# Recognising a strand and its surroundings on a lipoyl-binding domain

A protein surface that mixes charged groups, hydrocarbon side chains and exposed backbone poses a difficult problem for a binder. Covering the hydrocarbon releases water favourably, but the polar groups buried along with it need partners to replace the water they lose. The lipoyl-binding domain of the glycine cleavage system H-like protein from Chlamydia trachomatis serovar D presents such a site, built from strands, their adjoining loops and a stretch of helix.

Target sequence: IVKLGLSSQMREHLGNILHIDLPSLGAFIKEGEKLCILESSKSAIEVLSPVSGEVLEVNTALEDDILPVNNATESEGWFVVLQ

The binder is an antibody Fv with this starting sequence: VH: EVQLVESGGGLVQPGGSLRLSCAASGFTFSDYYMNWVRQAPGKGLEWVGEIYIKKDSYTTHYAESVKGRFTISRDDSKNSLYLQMNSLKTEDTAVYYCARDEIEVFGNIVTKYGMDPWGQGTTVTVSS VL: DIVMTQTPLSLSVTPGQPASISCKSSQSLHASIIRDYLNWVLQKPGQSPQRLIYEWKNRSSGVPDRFSGSGSGTDFTLKISRVEAEDVGVYYCMQEYSPPTFGQGTKLEIK

The two are predicted to dock like this:
Amino acid sequence: IVKLGLSSQMREHLGNILHIDLPSLGAFIKEGEKLCILESSKSAIEVLSPVSGEVLEVNTALEDDILPVNNATESEGWFVVLQ
Amino acid sequence: EVQLVESGGGLVQPGGSLRLSCAASGFTFSDYYMNWVRQAPGKGLEWVGEIYIKKDSYTTHYAESVKGRFTISRDDSKNSLYLQMNSLKTEDTAVYYCARDEIEVFGNIVTKYGMDPWGQGTTVTVSS
Amino acid sequence: DIVMTQTPLSLSVTPGQPASISCKSSQSLHASIIRDYLNWVLQKPGQSPQRLIYEWKNRSSGVPDRFSGSGSGTDFTLKISRVEAEDVGVYYCMQEYSPPTFGQGTKLEIK
């Protein structure tokens, strides 16, 4: 079981994140497949999964309020939980 | 300079198989996603599929029209991209292009900037 | 799949005059995301395709500034401020969001 999101280093590289397109609950994602898409002020960015697994949880609150991705990146700013 | 050269096209009967190759030069091939795109005679461009890099487990994706029949692979030591085409149909008749997906990578984060460059193409004719 | 619809499919232009090509996507998960995956590709007669515009508005290296891309939401436009003879060919819009799809193409000819 793995909780995935951005590291603070990745977030700094990208700048402010404006939107996230999250995967569907129950989807199976292989290592190296697209986990989600982020929108920054500069461009759309693919985030690829570092592991294979089924999506057990999705942080749907981020679709309404992106701020945790920017200011609580490694805590409340998590994206998904995989198994 | 960056260059892509396709080969392996030819005449094949429906139900047959053919393997296309794409030789890359002038860039670090292993750092870039690669695509196959085709163009039927007198028609527009149609994406066939893509392959990611070793870091991403060489993940592949395919157009629905070819899924299950075509397989994309790459050999980074030979700077080569391949398209294995099985169970060929007359609808598969086309010029097949390989194209480099211009990308920027930081860890697991990828930005795509479109396909550039494209190869010169190789012609596949599926006919009785 | 996202369908990209181009208009017109054919365009005949006197040299020195402007040209405009429209590209509409059938849907977007988010309007800004499609924009950031929107490209324009030119295929000159007898040649391979070449990238013209990426991320909806950015010219590829070597592309003259008479070419410009614009748009938002599902509607995108490629403009050529003054068409030259070397601009003949077929113009495709394409999106790389998932899966990549191309418009039907717009053939530009010189009158």

All structures and binding effects described here are predicted by computation, and none has been measured experimentally. Numbering runs sequentially along each chain rather than following an antibody scheme. Binder residues carry the prefix VH or VL, and residues without a prefix belong to the target.

In the starting model, CDR-H3 forms backbone hydrogen bonds with the target strand bearing E46 and L48. CDR-H2 lies by the G32 loop, and the VL loops meet the region around I37. Each variant is made from, and compared with, the best design so far, called the template.

## 1. VH N108V

Predicted affinity decreases with VH N108V in CDR-H3. The asparagine pairs its backbone with that of L48 and makes a further hydrogen bond to the same residue's main chain. The valine variant cannot be placed reliably on the target. Branching close to the backbone may fit poorly here, although that is only an inference.

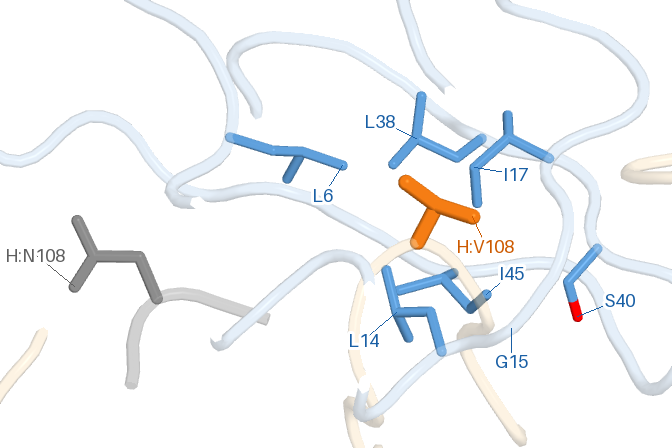
VH N108V is laid onto the template's pose, with the old side chain in gray, the new one in orange and target residues, including L6, L14 and I45, in blue. These views use one predicted model apiece and draw its polar contacts as dashes; the discussion ignores those that don't recur across predictions.

## 2. VH D56Y

The CDR-H2 substitution VH D56Y is predicted to be neutral and is not retained. Tyrosine rests against G32 and L48, just as aspartate does. Elsewhere, VL R35 gains a salt bridge to E39, while VL H30 loses its packing against H19. The position appears to tolerate both a small acid and a large ring.

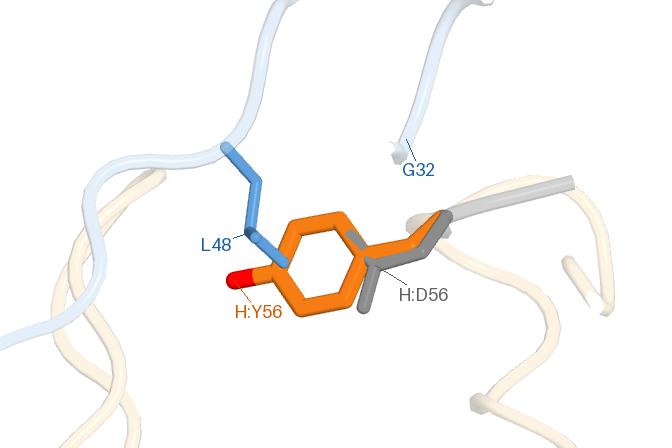
VH D56Y is shown with target residues G32 and L48.

## 3. VH Y52D and VH S57H

Together, VH Y52D and VH S57H in CDR-H2 make the modelled interaction much weaker. In the template, the tyrosine hydrogen-bonds to E46 and covers L48, whereas the serine only grazes E31. No dependable binding geometry emerges for the variant. Replacing the ring with an acid near E46 is a plausible cause, but this pair does not separate the two effects.

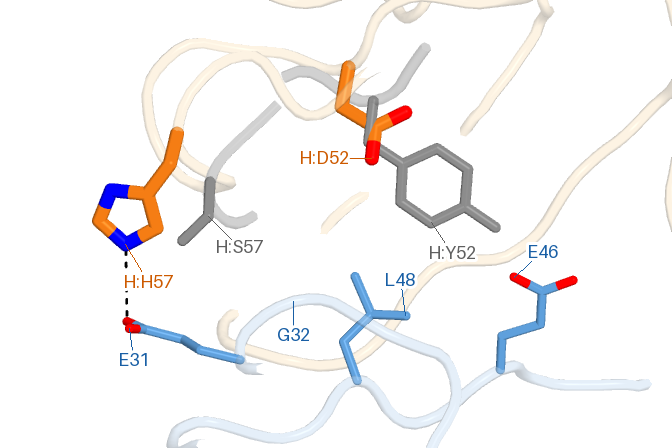
VH Y52D and VH S57H appear beside target residues E31, G32, E46 and L48.

## 4. VL H30T

Predicted affinity is essentially unchanged by VL H30T in CDR-L1, and the template stays the same. Histidine lies against H19 and hydrogen-bonds to it, while threonine makes no lasting contact with the target. Those interactions seem to contribute little net benefit, as can happen when water offers an equally good partner.

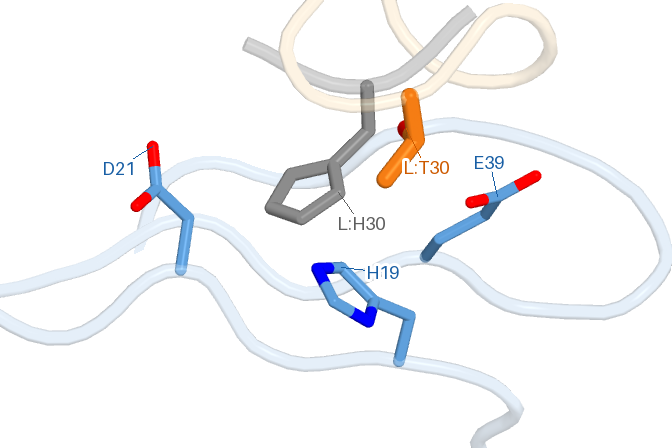
VL H30T is shown with target residues H19, D21 and E39.

## 5. VH Y52N

On its own, VH Y52N is predicted to be strongly deleterious. The tyrosine's hydrogen bond to E46 and its contact with L48 give way to an uncertain binding arrangement. Asparagine adds no negative charge, so repulsion is not needed to explain a loss at this position. Its shorter reach and small nonpolar surface may be enough.

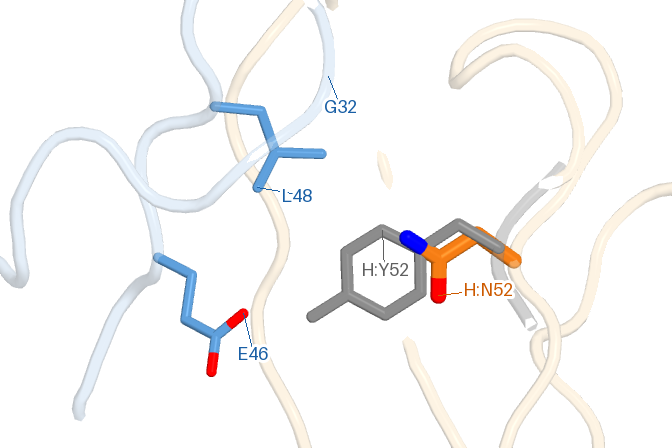
VH Y52N is drawn with target residues G32, E46 and L48.

## 6. VH K112T

VH K112T, in CDR-H3, is expected to reduce affinity sharply. Lysine lies along E46 and forms a salt bridge with it, whereas the threonine variant has no well-defined placement. A short, neutral side chain probably leaves this target carboxylate poorly compensated as the antibody covers it.

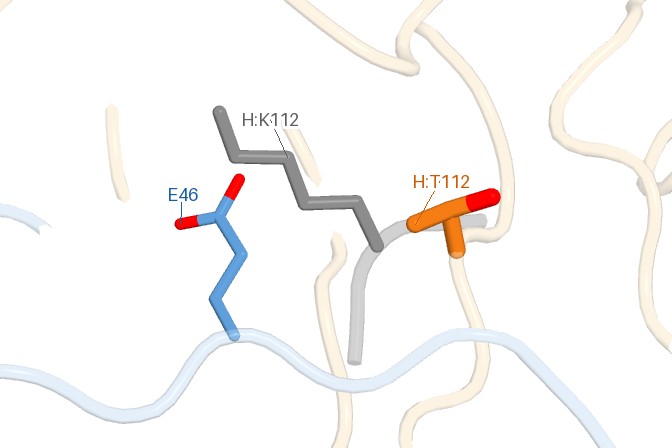
VH K112T is superimposed on the template's pose beside target residue E46.

## 7. VH Y33T

The CDR-H1 variant VH Y33T is inferior by the score. The tyrosine makes only glancing contact with L48, yet with threonine the complex is no longer modelled with confidence. Direct contacts do not explain the loss; the ring may help to support neighbouring binder loops.

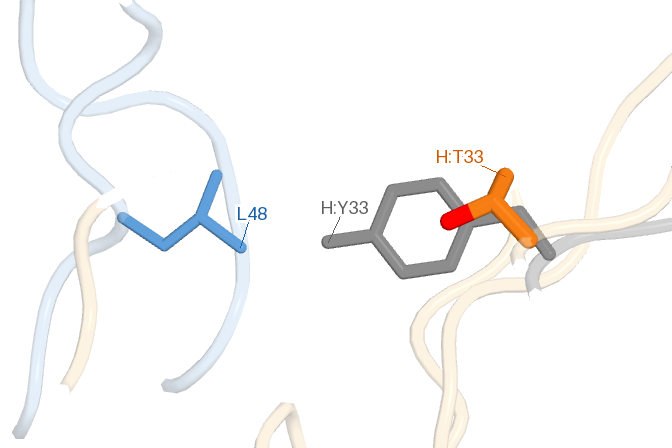
VH Y33T is shown near target residue L48.

## 8. VH Y52Q

Predicted affinity decreases steeply with VH Y52Q. Glutamine is longer than asparagine, but it too yields no trustworthy arrangement in place of the tyrosine's contacts with E46 and L48. The two amides together suggest that the ability to form hydrogen bonds is insufficient at this position.

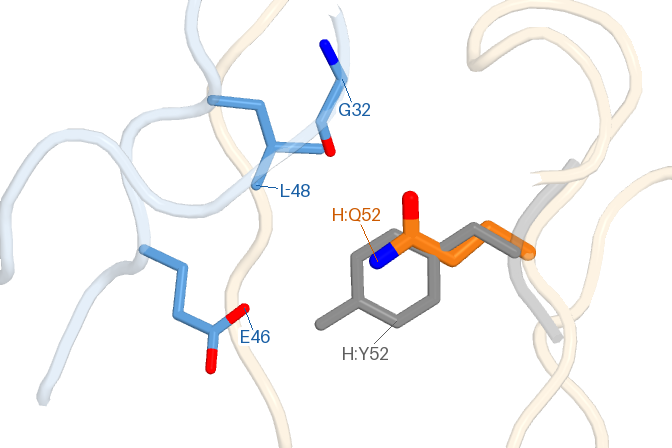
VH Y52Q appears with target residues G32, E46 and L48.

## 9. VH Y52K

VH Y52K is predicted to be neutral, so the template keeps tyrosine. Lysine gives up the contacts with E46 and L48 and instead donates a hydrogen bond to the backbone of G32. Its long chain and positive charge, in an acidic neighbourhood, may provide compensation that aspartate and the amides cannot.

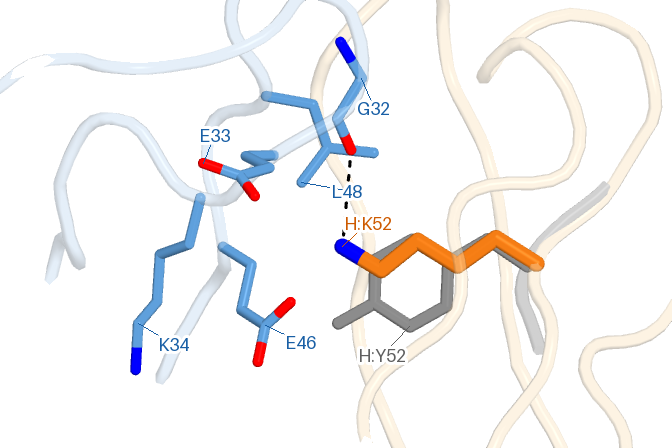
VH Y52K is shown among target residues G32, E33, K34, E46 and L48.

## 10. VL D36K

The modelled interaction gets much stronger with VL D36K in CDR-L1, and this variant becomes the template. Aspartate touches S43 and A44 and hydrogen-bonds to the A44 backbone, but holds its negative charge close to E39. Lysine forms a salt bridge with E39, hydrogen-bonds to the S40 backbone and extends along E39, K42, S43 and A44.

Turning repulsion into attraction is the likeliest source of the gain, although other contacts also shift. VL I33 reaches E39, and VL Y37 gains packing and a hydrogen bond with E46. Meanwhile, VH Y52 loses its bond to E46, VH D56 leaves G32, and VL H30 no longer rests against H19.

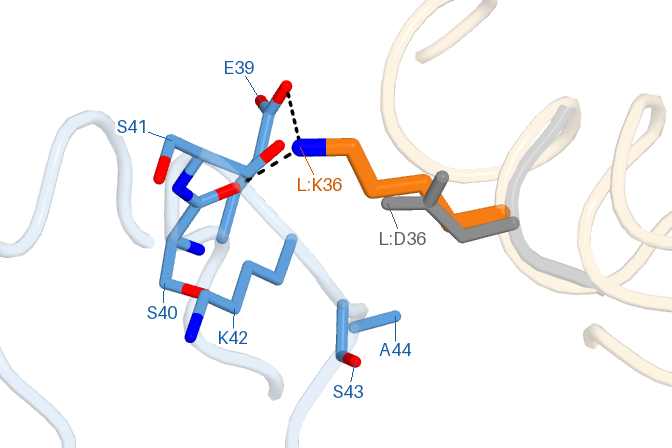
VL D36K is shown with the target segment from E39 to A44.

## 11. VL H30Q

VL H30Q is expected to reduce affinity greatly. In the current template the histidine sits against D21, and with glutamine the binding geometry becomes uncertain. The contacts do not explain why threonine is tolerated and glutamine is not. Because the two are tested on different templates, either side-chain shape or context could be responsible.

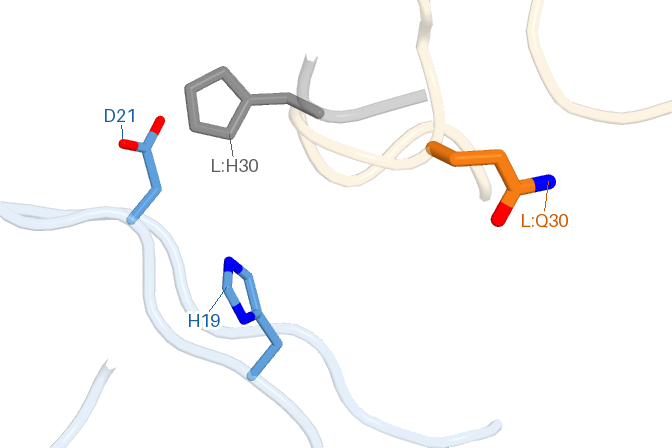
VL H30Q is overlaid on the template's pose with target residues H19 and D21.

## 12. VH N108Y

Predicted affinity increases with VH N108Y, which joins VL D36K in the template. Tyrosine preserves the asparagine's backbone pairing with L48, while adding contacts with M10 and V47 and a hydrogen bond to the G5 backbone. Elsewhere, VH Y52 regains its bond to E46 as VL Y37 loses its contacts there. VH T59 also engages E33 and the backbone of G32.

The contrast with valine suggests that shape matters more than hydrophobicity alone. Tyrosine carries its bulk beyond a methylene group, which may let it reach nonpolar surface without disturbing the paired backbones.

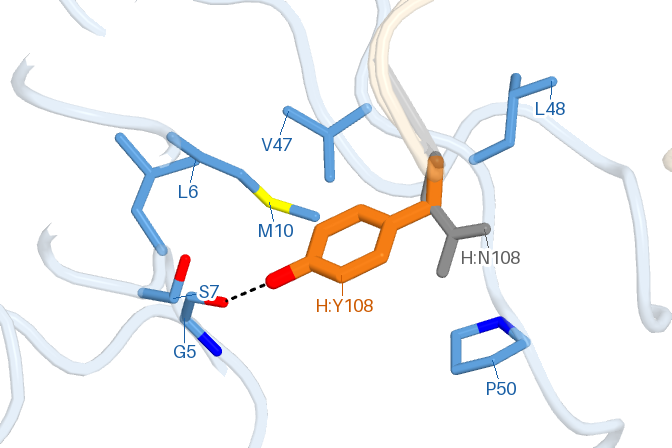
VH N108Y is drawn with target residues including G5, M10, V47 and L48.

## 13. VL K36E and VL Y37W

Combining VL K36E and VL Y37W in CDR-L1 is predicted to be strongly deleterious. Glutamate still touches S43 and A44, but loses the lysine's salt bridge and S40 hydrogen bond and puts a like charge beside E39. Tryptophan keeps the tyrosine's contacts with I37 and A44 and extends to I45 and E46. Packing is lost between VH K112 and E46 and between VL I33 and H19, as is a hydrogen bond from VL E55 to S43.

Renewed repulsion fits the earlier comparison of aspartate and lysine, though the tryptophan's own effect remains unknown. Neither substitution is kept.

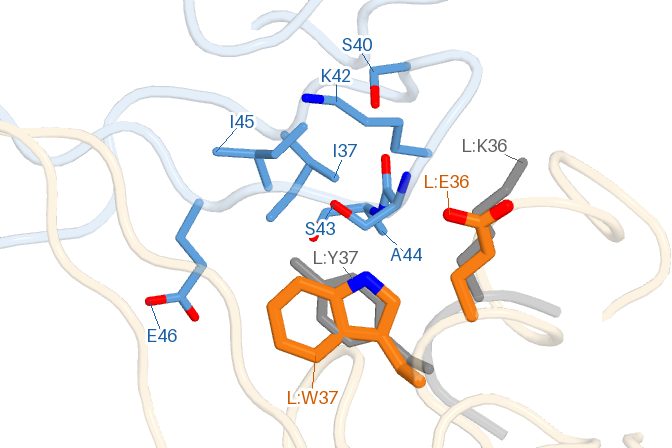
VL K36E and VL Y37W appear with target residues including I37, S43, A44 and E46.

## 14. VL Y97F

The modelled interaction is about as strong with VL Y97F in CDR-L3, and the template is unchanged. Phenylalanine retains contact with I37 but loses the tyrosine's hydrogen bond and packing with D21, along with a backbone hydrogen bond to K34. VH T59 also moves off E33. The hydroxyl appears dispensable, perhaps because its bond only repays the cost of shedding water.

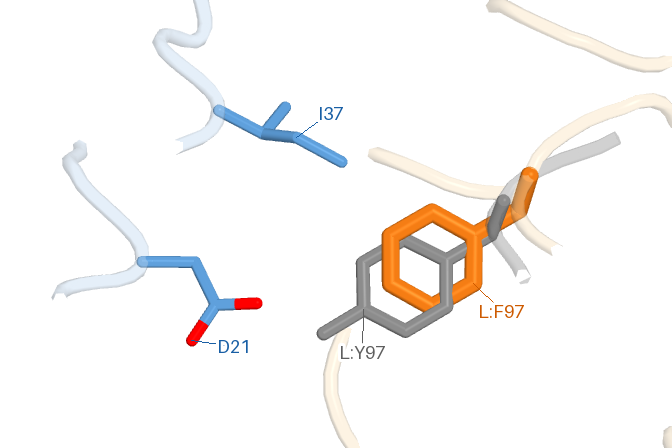
VL Y97F is shown with target residues D21 and I37.

## 15. VL K36G

VL K36G is far inferior by the score. Glycine merely brushes A44, giving up the salt bridge to E39, the hydrogen bond to S40 and the lysine's extended packing. VL H30 and VL Y97 also lose packing against H19 and D21, respectively. Since glycine is uncharged, the result suggests that lysine does more than relieve repulsion, although added loop flexibility could also contribute.

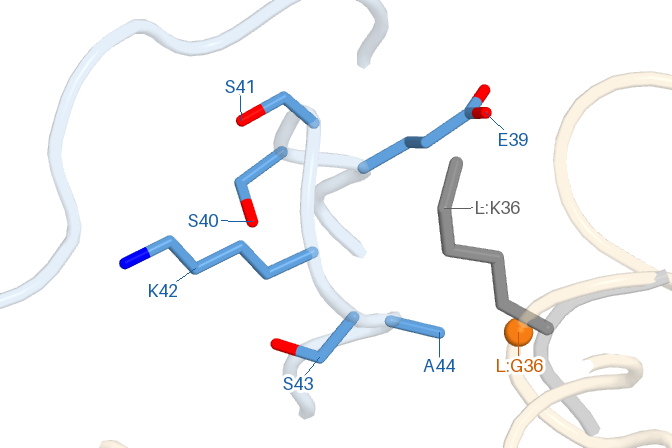
VL K36G is drawn beside target residues E39 through A44.

## 16. VH D56F and VH I109L

The pair VH D56F and VH I109L is expected to enhance affinity, and both enter the template. In CDR-H2, phenylalanine covers G32 and L48, where aspartate meets only L48. In CDR-H3, leucine keeps the isoleucine's contacts with M10, L14 and I45 and adds V47. VH Y108 trades its G5 bond and M10 contact for packing against L48 and P50, and VH Y52 again loses its bond to E46.

A better nonpolar fit is a reasonable explanation. The neutral result for VH D56Y hints that leucine matters, but it involves another ring and another template, so neither substitution can be credited alone.

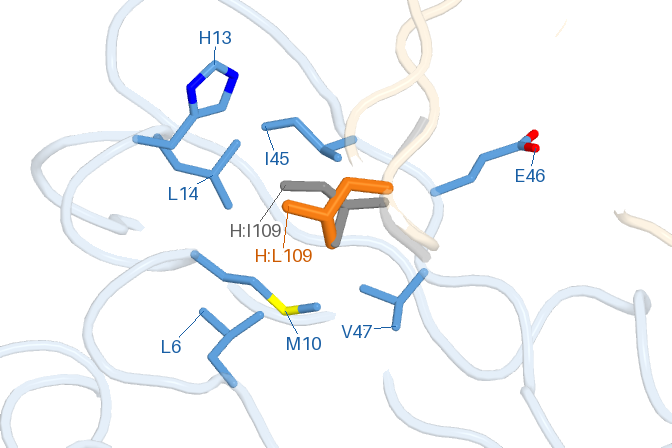
VH I109L is shown among target residues including M10, L14, I45 and V47.

## 17. VH T59A

VH T59A in CDR-H2 is predicted to be neutral and is not carried forward. Threonine hydrogen-bonds to the G32 backbone and leans against E33, whereas alanine scarcely reaches either. These loop contacts appear to add little overall.

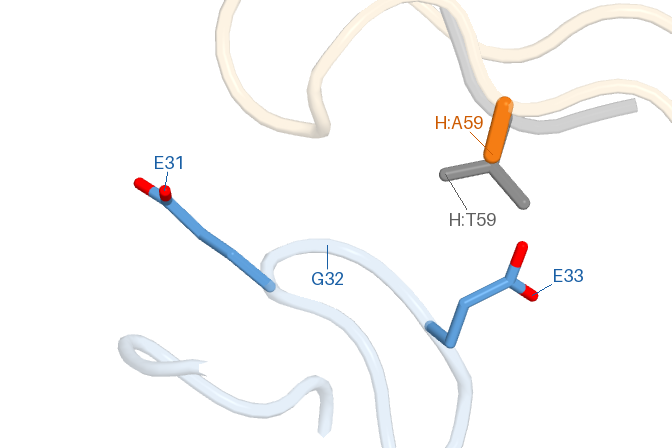
VH T59A appears with target residues E31, G32 and E33.

## The resulting design and the preferences of the site

The best design of the series carries VH D56F, VH N108Y, VH I109L and VL D36K. Its predicted affinity is far above that of the starting design, and its interface is modelled with confidence.

Final sequence: VH: EVQLVESGGGLVQPGGSLRLSCAASGFTFSDYYMNWVRQAPGKGLEWVGEIYIKKFSYTTHYAESVKGRFTISRDDSKNSLYLQMNSLKTEDTAVYYCARDEIEVFGYLVTKYGMDPWGQGTTVTVSS VL: DIVMTQTPLSLSVTPGQPASISCKSSQSLHASIIRKYLNWVLQKPGQSPQRLIYEWKNRSSGVPDRFSGSGSGTDFTLKISRVEAEDVGVYYCMQEYSPPTFGQGTKLEIK

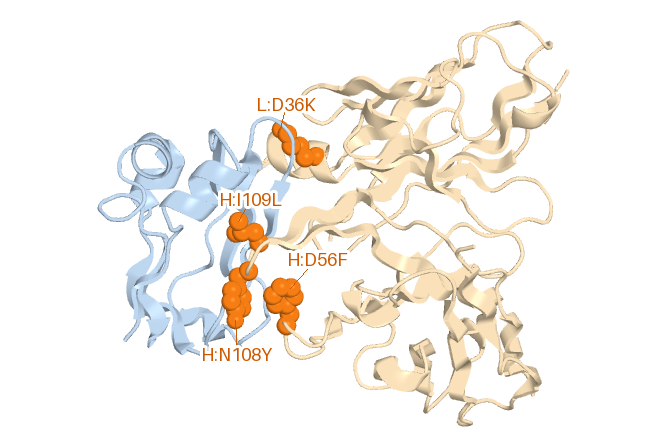
The whole final complex is shown with the target in pale blue, the binder in pale orange and the side chains that differ from the start as orange spheres.

The predictions favour a binder that pairs its backbone with the target strand and supplies positive partners for the nearby glutamates. VH Y108 and VH V110 provide the pairing, with L48 and E46 respectively. VL K36 meets E39 and VH K112 meets E46, and both positions appear to need a long, positively charged side chain.

Around these anchors, the models favour well-fitted nonpolar surface. Tyrosine suits VH 108, and leucine at VH 109, against M10, L14, I45 and V47, is favoured in combination with phenylalanine at VH 56. VH 52 accepts tyrosine against L48 or lysine reaching the G32 loop. Tyrosine at VH 33 is worth preserving despite its slight contact, whereas the hydroxyl groups of VL Y97 and VH T59 seem optional.

The predictions argue against an acid or glycine at VL 36, threonine at VH 112 or VH 33, valine at VH 108 and, at least alongside VL K36, glutamine at VL 30. At VH 52 they disfavour amides and probably aspartate. Across this site, matching charge and shape is expected to count for more than preserving every side-chain hydrogen bond.